The binder covered a patch of 60S ribosomal protein L32 from Metatheria where a short helix lies beside a pair of strands, forming a largely nonpolar surface with charged residues around it.

Target sequence: MPALRPLVKPKIVKKRTKKFIRHQSDRYVKIKRNWRKPRGIDNRVRRRFKGQILMPNIGYGSNKKTKHMLPSGFRKFLVHNVKELEVLLMCNKSYCAEIAHNVSSKNRKVIVERAAQLAIKITNPNARLRSEENE

Starting minibinder: HHPTPAEIRQQIREIISLIRFTQRFIRHTREWIRELRAEMSGENRRAIMAHIAVLRQEIRGLQRIIRMLERELAAKIAMLQ

Predicted starting complex, target first:
């Protein structure tokens, strides 16, 4: 079966495609790439010197209309259980489901199985399920 | 089997939660329609109007779900008399 696609999607204009990386994460293994604002008095990134990496700010925020939209043109909608998933079935041409992070791995498996039966796309079907799949 | 009043009250809370979830979904979809209209131009008008038509049909389906849930809610409330 071909994947569901929306009838029409608006132009998605991304203001920045590269992720913001933490200063010096390319130089030291102990510094993870997750962004952290530099706090040092002499830090050149914090002071915004020419040639330094850019920091996140509100101006890089995506257009409100497209910021939640997947590249496919679907919008995701958070669900917590099978009943909410079944409501989303009415809108499966426009929406895909995302399972809430606080849902247990047992309940997540139930939601994934039901979504497959209903042909509803899920953005995070296997999140945090690796250890239970090896049972 | 006859549900207890406590079980009926729990079912009522679950129905209300699902109605609220469905109402949030309708609001999000209505916002999406407003955003699409704001982006409409001569080049993309036909495509945007087709997309809005789909979203409106989806809202009508969600409204039918709410009416069904409201009937179920009323029946559960009547069981508590």
């Amino acid at each position: 079966m071909p994947a569901l696609r929306p009838l029409v999607k608006p132009k998605i204009v991304k203001k920045r495609t590269k992720k913001f990386i933490r200063h010096q994460s390319d130089r030291y293994v102990k510094i993870k790439r997750n962004w952290r604002k530099p706090r040092g008095i002499d830090n050149r990134v914090r002071r915004r010197f020419k040639g330094q990496i850019l920091m996140p700010n509100i101006g890089y925020g995506s257009n409100k209309k497209t910021k939640h939209m997947l590249p496919s043109g679907f919008r995701k909608f958070l669900v917590h259980n099978v009943k909410e998933l079944e409501v989303l079935l009415m809108c499966n041409k426009s929406y895909c489901a995302e399972i809430a992070h606080n849902v247990s791995s047992k309940n997540r498996k139930v939601i994934v199985e039901r979504a497959a039966q209903l042909a509803i796309k899920i953005t995070n079907p296997n999140a945090r399920l690796r250890s239970e799949e090896n049972e | 089997h006859h549900p207890t009043p406590a079980e009926i009250r729990q079912q009522i809370r679950e129905i209300i939660s699902l109605i609220r979830f469905t109402q949030r979904f309708i609001r999000h979809t209505r916002e999406w329609i407003r955003e699409l209209r704001a982006e409409m131009s001569g080049e993309n008008r036909r495509a945007i109007m087709a997309h809005i038509a789909v979203l409106r049909q989806e809202i009508r389906g969600l409204q039918r779900i709410i009416r069904m849930l409201e009937r179920e809610l009323a029946a559960k409330i009547a069981m508590l008399q």

The binder's first helix ran across the target's F77, V87, L88, C91 and Y95 toward R75, while its second lay along the target's M90, C91, K93 and S94. All structures and binding effects described here were computed, not measured. Each step mutated the best design so far and was compared with it.

## Step 1: L18 and L62

With L18->V/L62->V, one mutation in each binder helix, predicted binding was weaker. L18 had rested against the target's K83, E84 and V87, but valine reached only K83. Position 62 shifted from the target's C91 to M90, and binder I65 lost target V87. Valine is shorter and less suited to helices than leucine, and either effect may have contributed. The pair was dropped.

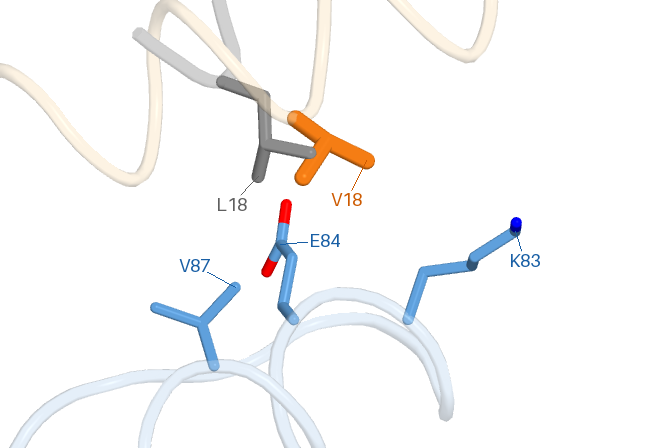
Binder L18->V near target K83, E84 and V87, with the old side chain gray, the new one orange and target residues blue. Here and below, any dashes link polar atoms that lie close in one sampled model; the description keeps to bonds found in a majority of the models.

## Step 2: F21

F21->L, in the first helix, was strongly disfavored by the calculation and discarded. The phenylalanine had lain against the target's F77, E84 and V87, whereas the variant could not be placed reliably on the target. Leucine is also hydrophobic, so the ring's reach and flat shape probably mattered.

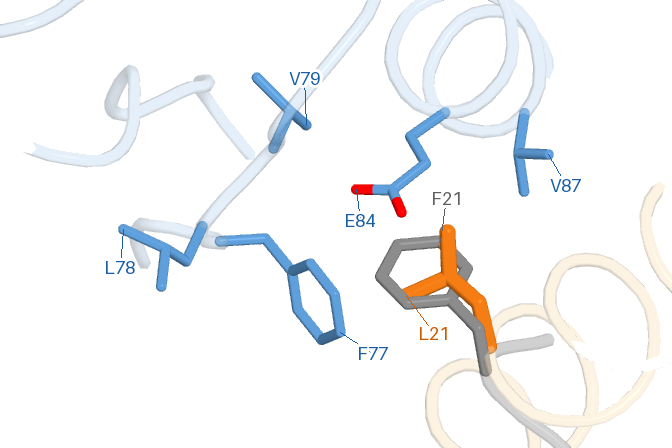
Binder F21->L with target F77, L78, V79, E84 and V87.

## Step 3: H28

Computed binding went down with H28->P, so histidine stayed. From the first helix it had contacted the target's F77 and Y95 and hydrogen-bonded to the latter. Proline only grazed target R75 and Y95. Since proline lacks the backbone NH that a helix needs, local distortion may have added to the cost.

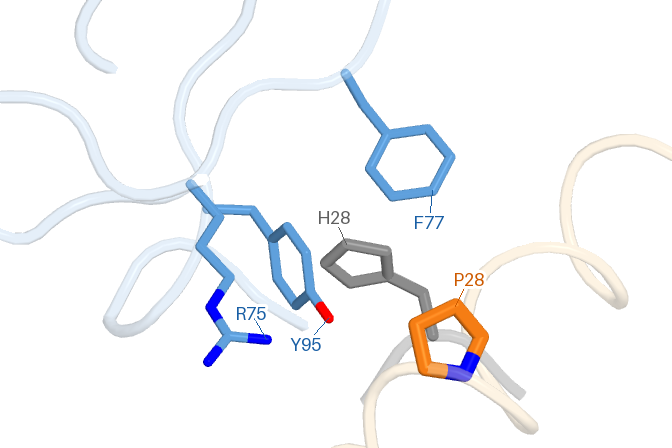
Binder H28->P with target R75, F77 and Y95.

## Step 4: H51

H51->Q, in the second helix, left predicted binding essentially unchanged. Glutamine preserved the contact with target V8, and its amide added hydrogen bonds to the backbone of target L7 and V8. Such bonds can simply replace bonds to water, which may explain the lack of gain. The mutation was not kept.

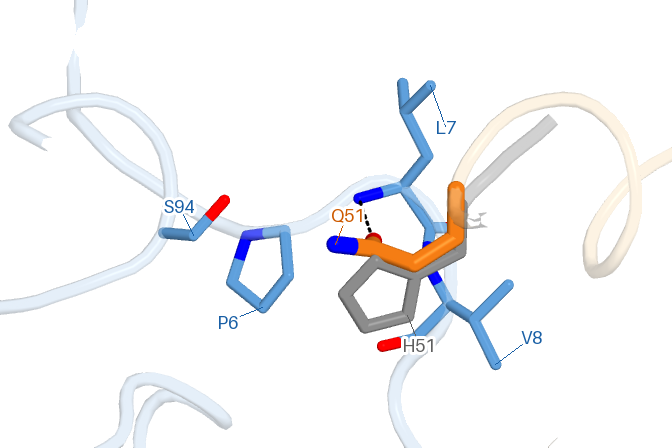
Binder H51->Q with target P6, L7, V8 and S94.

## Step 5: F21 and E35

The first-helix pair F21->M/E35->D underperformed in silico and was set aside. Methionine still reached the target's F77, E84 and V87, although binder L18 lost V87. The shorter aspartate gave up glutamate's salt bridge to target R75 and lay against target K64. New contacts from binder L36, E39 and I48 to target K64 or K65 did not compensate, and neither mutation could be singled out as the cause.

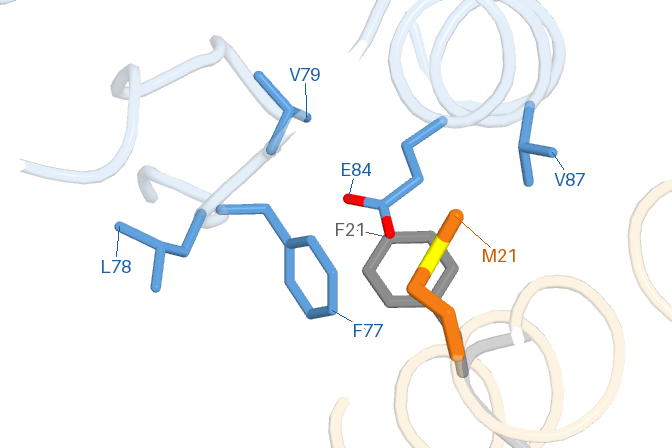
Binder F21->M with target F77, L78, V79, E84 and V87.

## Step 6: E35

The calculation was indifferent to E35->Q, and glutamate remained. Glutamine, similar in length but neutral, replaced the salt bridge to target R75 with a hydrogen bond. A polar partner for the arginine seemed sufficient here, even without a charge.

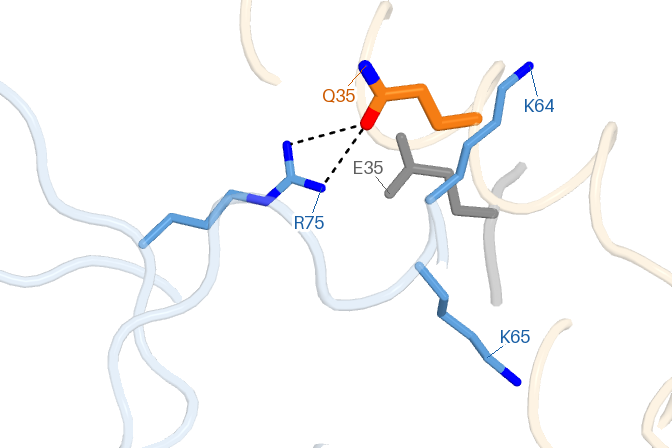
Binder E35->Q with target K64, K65 and R75.

## Step 7: E14

After E14->M, computed binding stayed about level. This first-helix glutamate had only brushed target K83, and methionine made no lasting contact. A hydrophobic side chain apparently had little to bury at this edge, and it was not adopted.

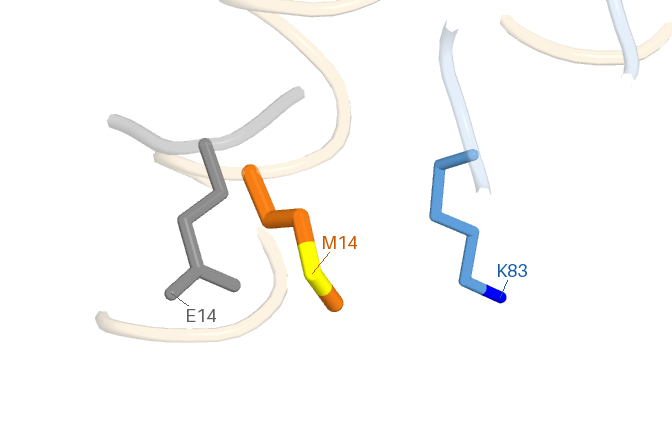
Binder E14->M with target K83.

## Step 8: F25 and L36

Predicted binding was much weaker for F25->K/L36->Y, both in the first helix, and the variant was abandoned without a dependable model of its complex. F25 had nestled among the target's F77, L88, C91 and Y95, while L36 had no persistent contact. Burying a charged lysine in that nonpolar pocket was the likelier problem, though the tyrosine was not tested separately.

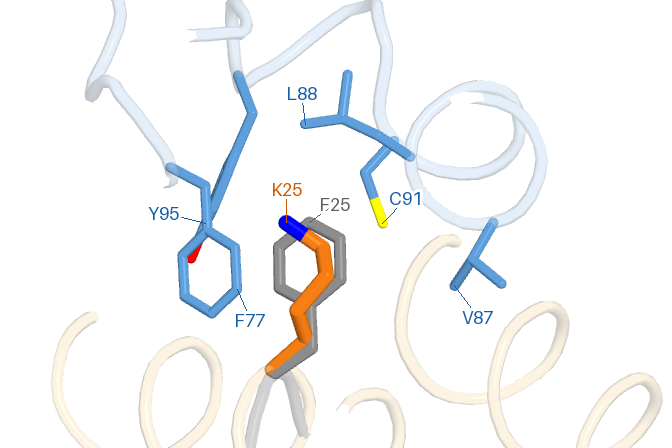
Binder F25->K, with the variant laid onto the earlier design's pose, near target F77, V87, L88, C91 and Y95.

## Step 9: R24 and L55

R24->G/L55->S was disfavored by the calculation and went no further. R24 in the first helix had skimmed target F77, and L55 in the second had skimmed target S94; neither replacement held a contact. Binder W32 also lost target S94 and Y95, and binder E35 lost its salt bridge. Glycine can loosen a helix, and serine may have given neighboring side chains less support.

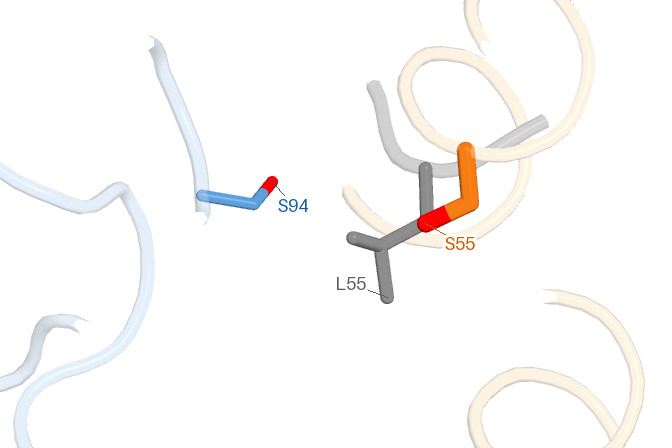
Binder L55->S with target S94.

## Step 10: L55

L55->M lowered computed binding, so leucine was retained. Methionine, like leucine, made only glancing contact with target S94. The contacts did not explain this result.

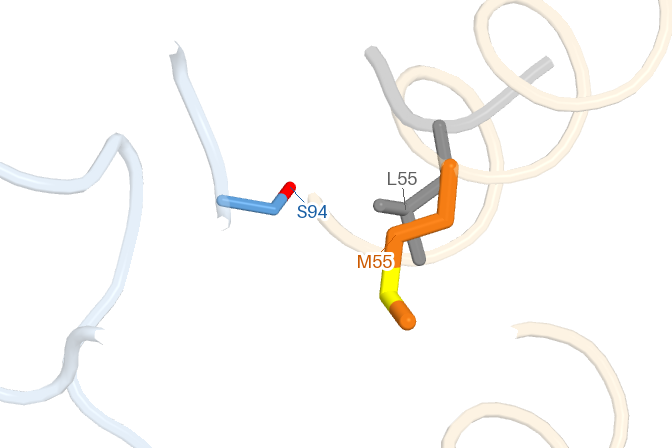
Binder L55->M with target S94.

## Step 11: W32

A design carrying W32->L underperformed in silico and was dropped. This first-helix tryptophan had spanned the target's R75, S94 and Y95, but leucine reached only R75. Binder T29 also lost its hydrogen bond to target Y95, and binder E35 its salt bridge. The broad indole may have helped seat this stretch of helix, though the loss could have come from those neighboring changes as much as from size.

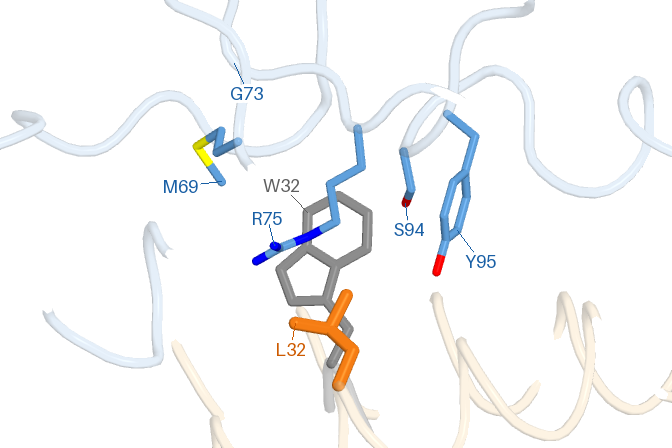
Binder W32->L with target M69, G73, R75, S94 and Y95.

## Step 12: F21 and W32

With F21->Y/W32->G, predicted binding was about the same, and neither mutation was carried forward. Tyrosine kept the ring contacts with the target's F77, E84 and V87 and added a hydrogen bond to the backbone of target L78. Glycine left only a faint contact with target R75. The tyrosine may have offset the missing indole, or glycine may have been better tolerated than leucine; the pair could not distinguish these possibilities.

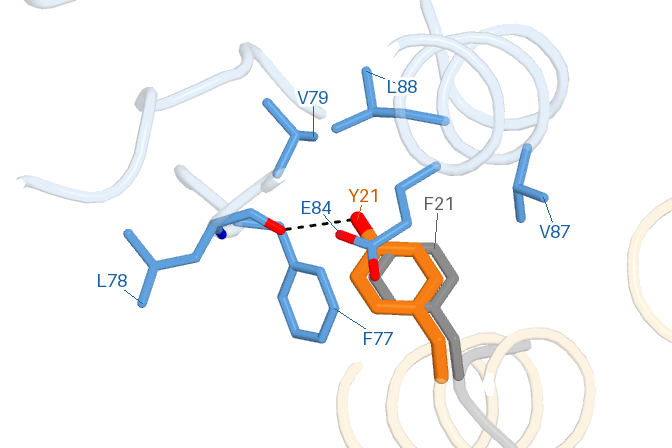
Binder F21->Y with target F77, L78, V79, E84, V87 and L88.

## Step 13: L55

L55->D neither raised nor lowered computed binding appreciably and was not kept. In place of leucine's light touch on target S94, aspartate formed a salt bridge with target R75, to which binder H51 now hydrogen-bonded. Meanwhile, binder E35 lost its bridge to that arginine, and binder W32 lost target S94 and Y95. The gains and losses appeared to cancel.

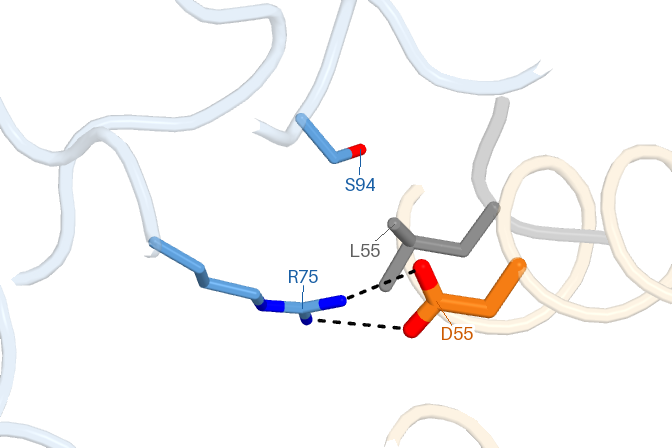
Binder L55->D with target R75 and S94.

## Step 14: T29

T29->I made predicted binding stronger, and this variant became the best design so far. The first-helix threonine had hydrogen-bonded to target Y95, whereas isoleucine pressed against it. Binder F21 also gained contacts with target V79 and L88. Both side chains are beta-branched, so the result suggested that added nonpolar surface beside the tyrosine was worth more than the hydroxyl.

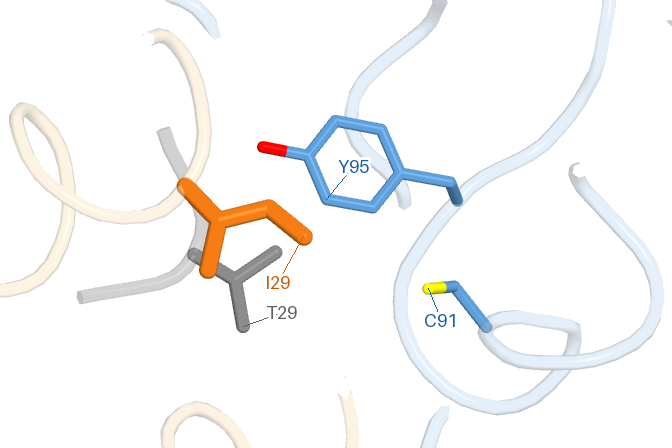
Binder T29->I with target C91 and Y95.

## Step 15: E35 and I48

Added to the I29 design, E35->M/I48->Y was disfavored by the calculation and left out. Methionine abandoned the salt bridge to target R75 and leaned on target K65. In the second helix, position 48 traded a marginal contact with target K65 for one with target V8. Unlike glutamine, methionine offered the arginine no good polar partner, a plausible cause that was not isolated.

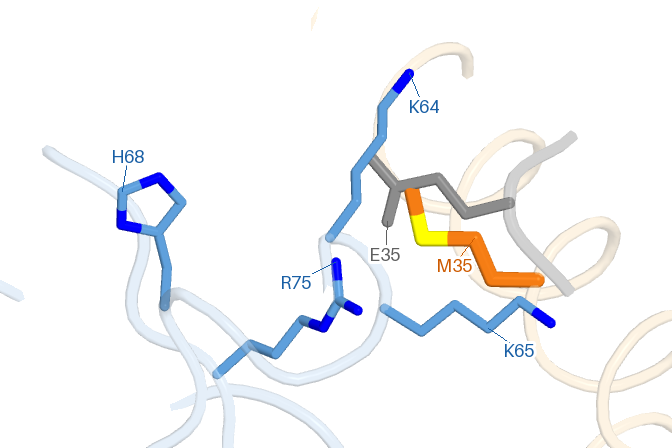
Binder E35->M with target K64, K65, H68 and R75.

## Step 16: I29 and I65

Computed binding fell sharply with I29->F/I65->A, and both isoleucines stayed. I29 had touched target Y95, and I65 in the second helix had touched target M90, but the variant had no trustworthy placement. Phenylalanine may have crowded the tyrosine, alanine may have left a gap, or both.

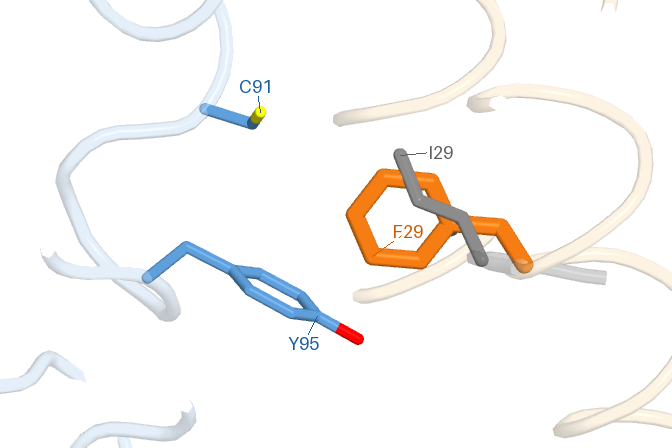
Binder I29->F with target C91 and Y95.

## Step 17: F25 and H51

F25->L/H51->N outperformed the best design so far in silico and replaced it, with I29 retained. Leucine reached the same target residues as phenylalanine: F77, L88, C91 and Y95. Asparagine lost the contact with target V8, and binder V54 gained one with target K93. Binder F21 lost target L88, and binder H28 lost target Y95, including the hydrogen bond. A smaller hydrophobe may have fitted the pocket more comfortably, but the contacts offered no clear explanation, and neither mutation was tested alone.

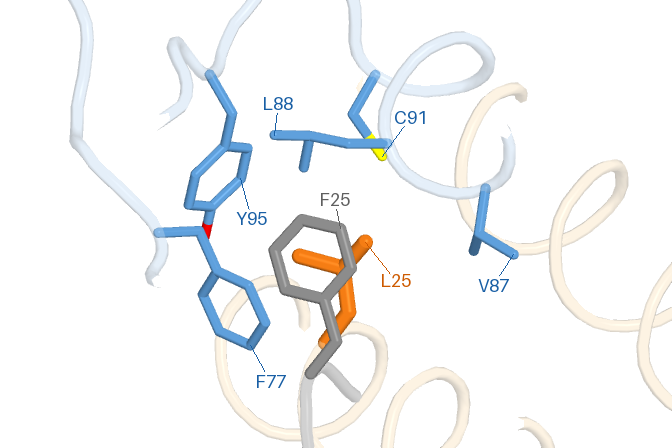
Binder F25->L with target F77, V87, L88, C91 and Y95.

## Step 18: W32 and I48

For W32->D/I48->L, predicted binding was far weaker, and the pair was discarded. Aspartate replaced tryptophan's broad contact across target R75, S94 and Y95 with a salt bridge to R75 and a hydrogen bond to Y95. Position 48, previously clear of the target, brushed its V8. Binder E39 gained a salt bridge to target K65, while binder I65 lost target V87. Stripping water from a partly buried carboxylate may have cost more than the new bonds returned, although the leucine's share was unknown.

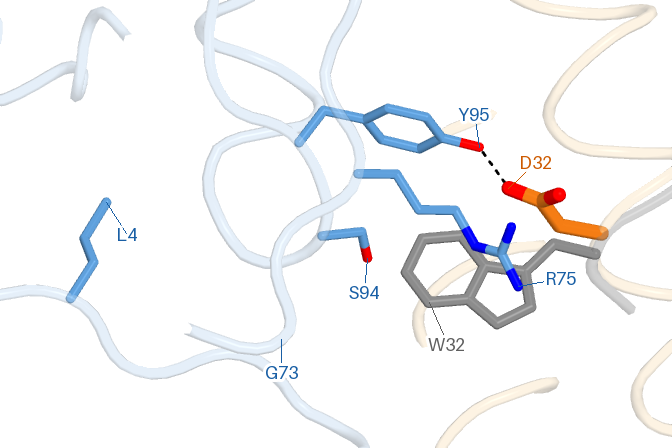
Binder W32->D with target L4, G73, R75, S94 and Y95.

## What the predictions favored

The overall best design came from step 17 and carried F25->L/T29->I/H51->N. Its complex was modelled with confidence, and its predicted binding was much stronger than the starting design's.

Final sequence: HHPTPAEIRQQIREIISLIRFTQRLIRHIREWIRELRAEMSGENRRAIMANIAVLRQEIRGLQRIIRMLERELAAKIAMLQ

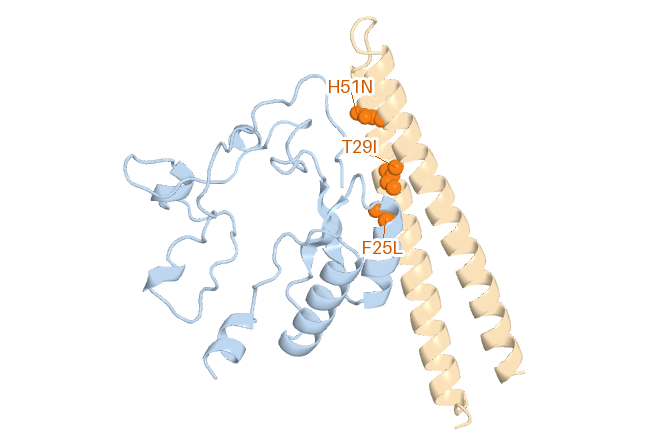
The whole final complex, with the target pale blue, the binder pale orange and side chains that differ from the start as orange spheres.

The predictions favored a hydrophobic face on the binder's first helix. Position 21 did best with an aromatic ring by target F77 and V87. Position 25 suited leucine or phenylalanine in the pocket around target L88 and C91, and position 29 suited isoleucine against target Y95. Tryptophan at 32 was preferred to leucine, although glycine was tolerated alongside Y21.

Binder L18, L62 and I65 covered the target's short helix, and variants that shortened them fared worse, though always in pairs. Binder T22 and E58 also contacted the target but were never varied. Target R75 accepted either glutamate or glutamine at binder position 35, while the peripheral positions 14 and 51 tolerated the substitutions tried.

The calculations argued against leucine at 21, proline at 28 and methionine at 55 and, less directly, against charges at 25 or 32. Extra hydrogen bonds and salt bridges did not by themselves improve predicted binding, and well-fitted nonpolar side chains appeared to count for more.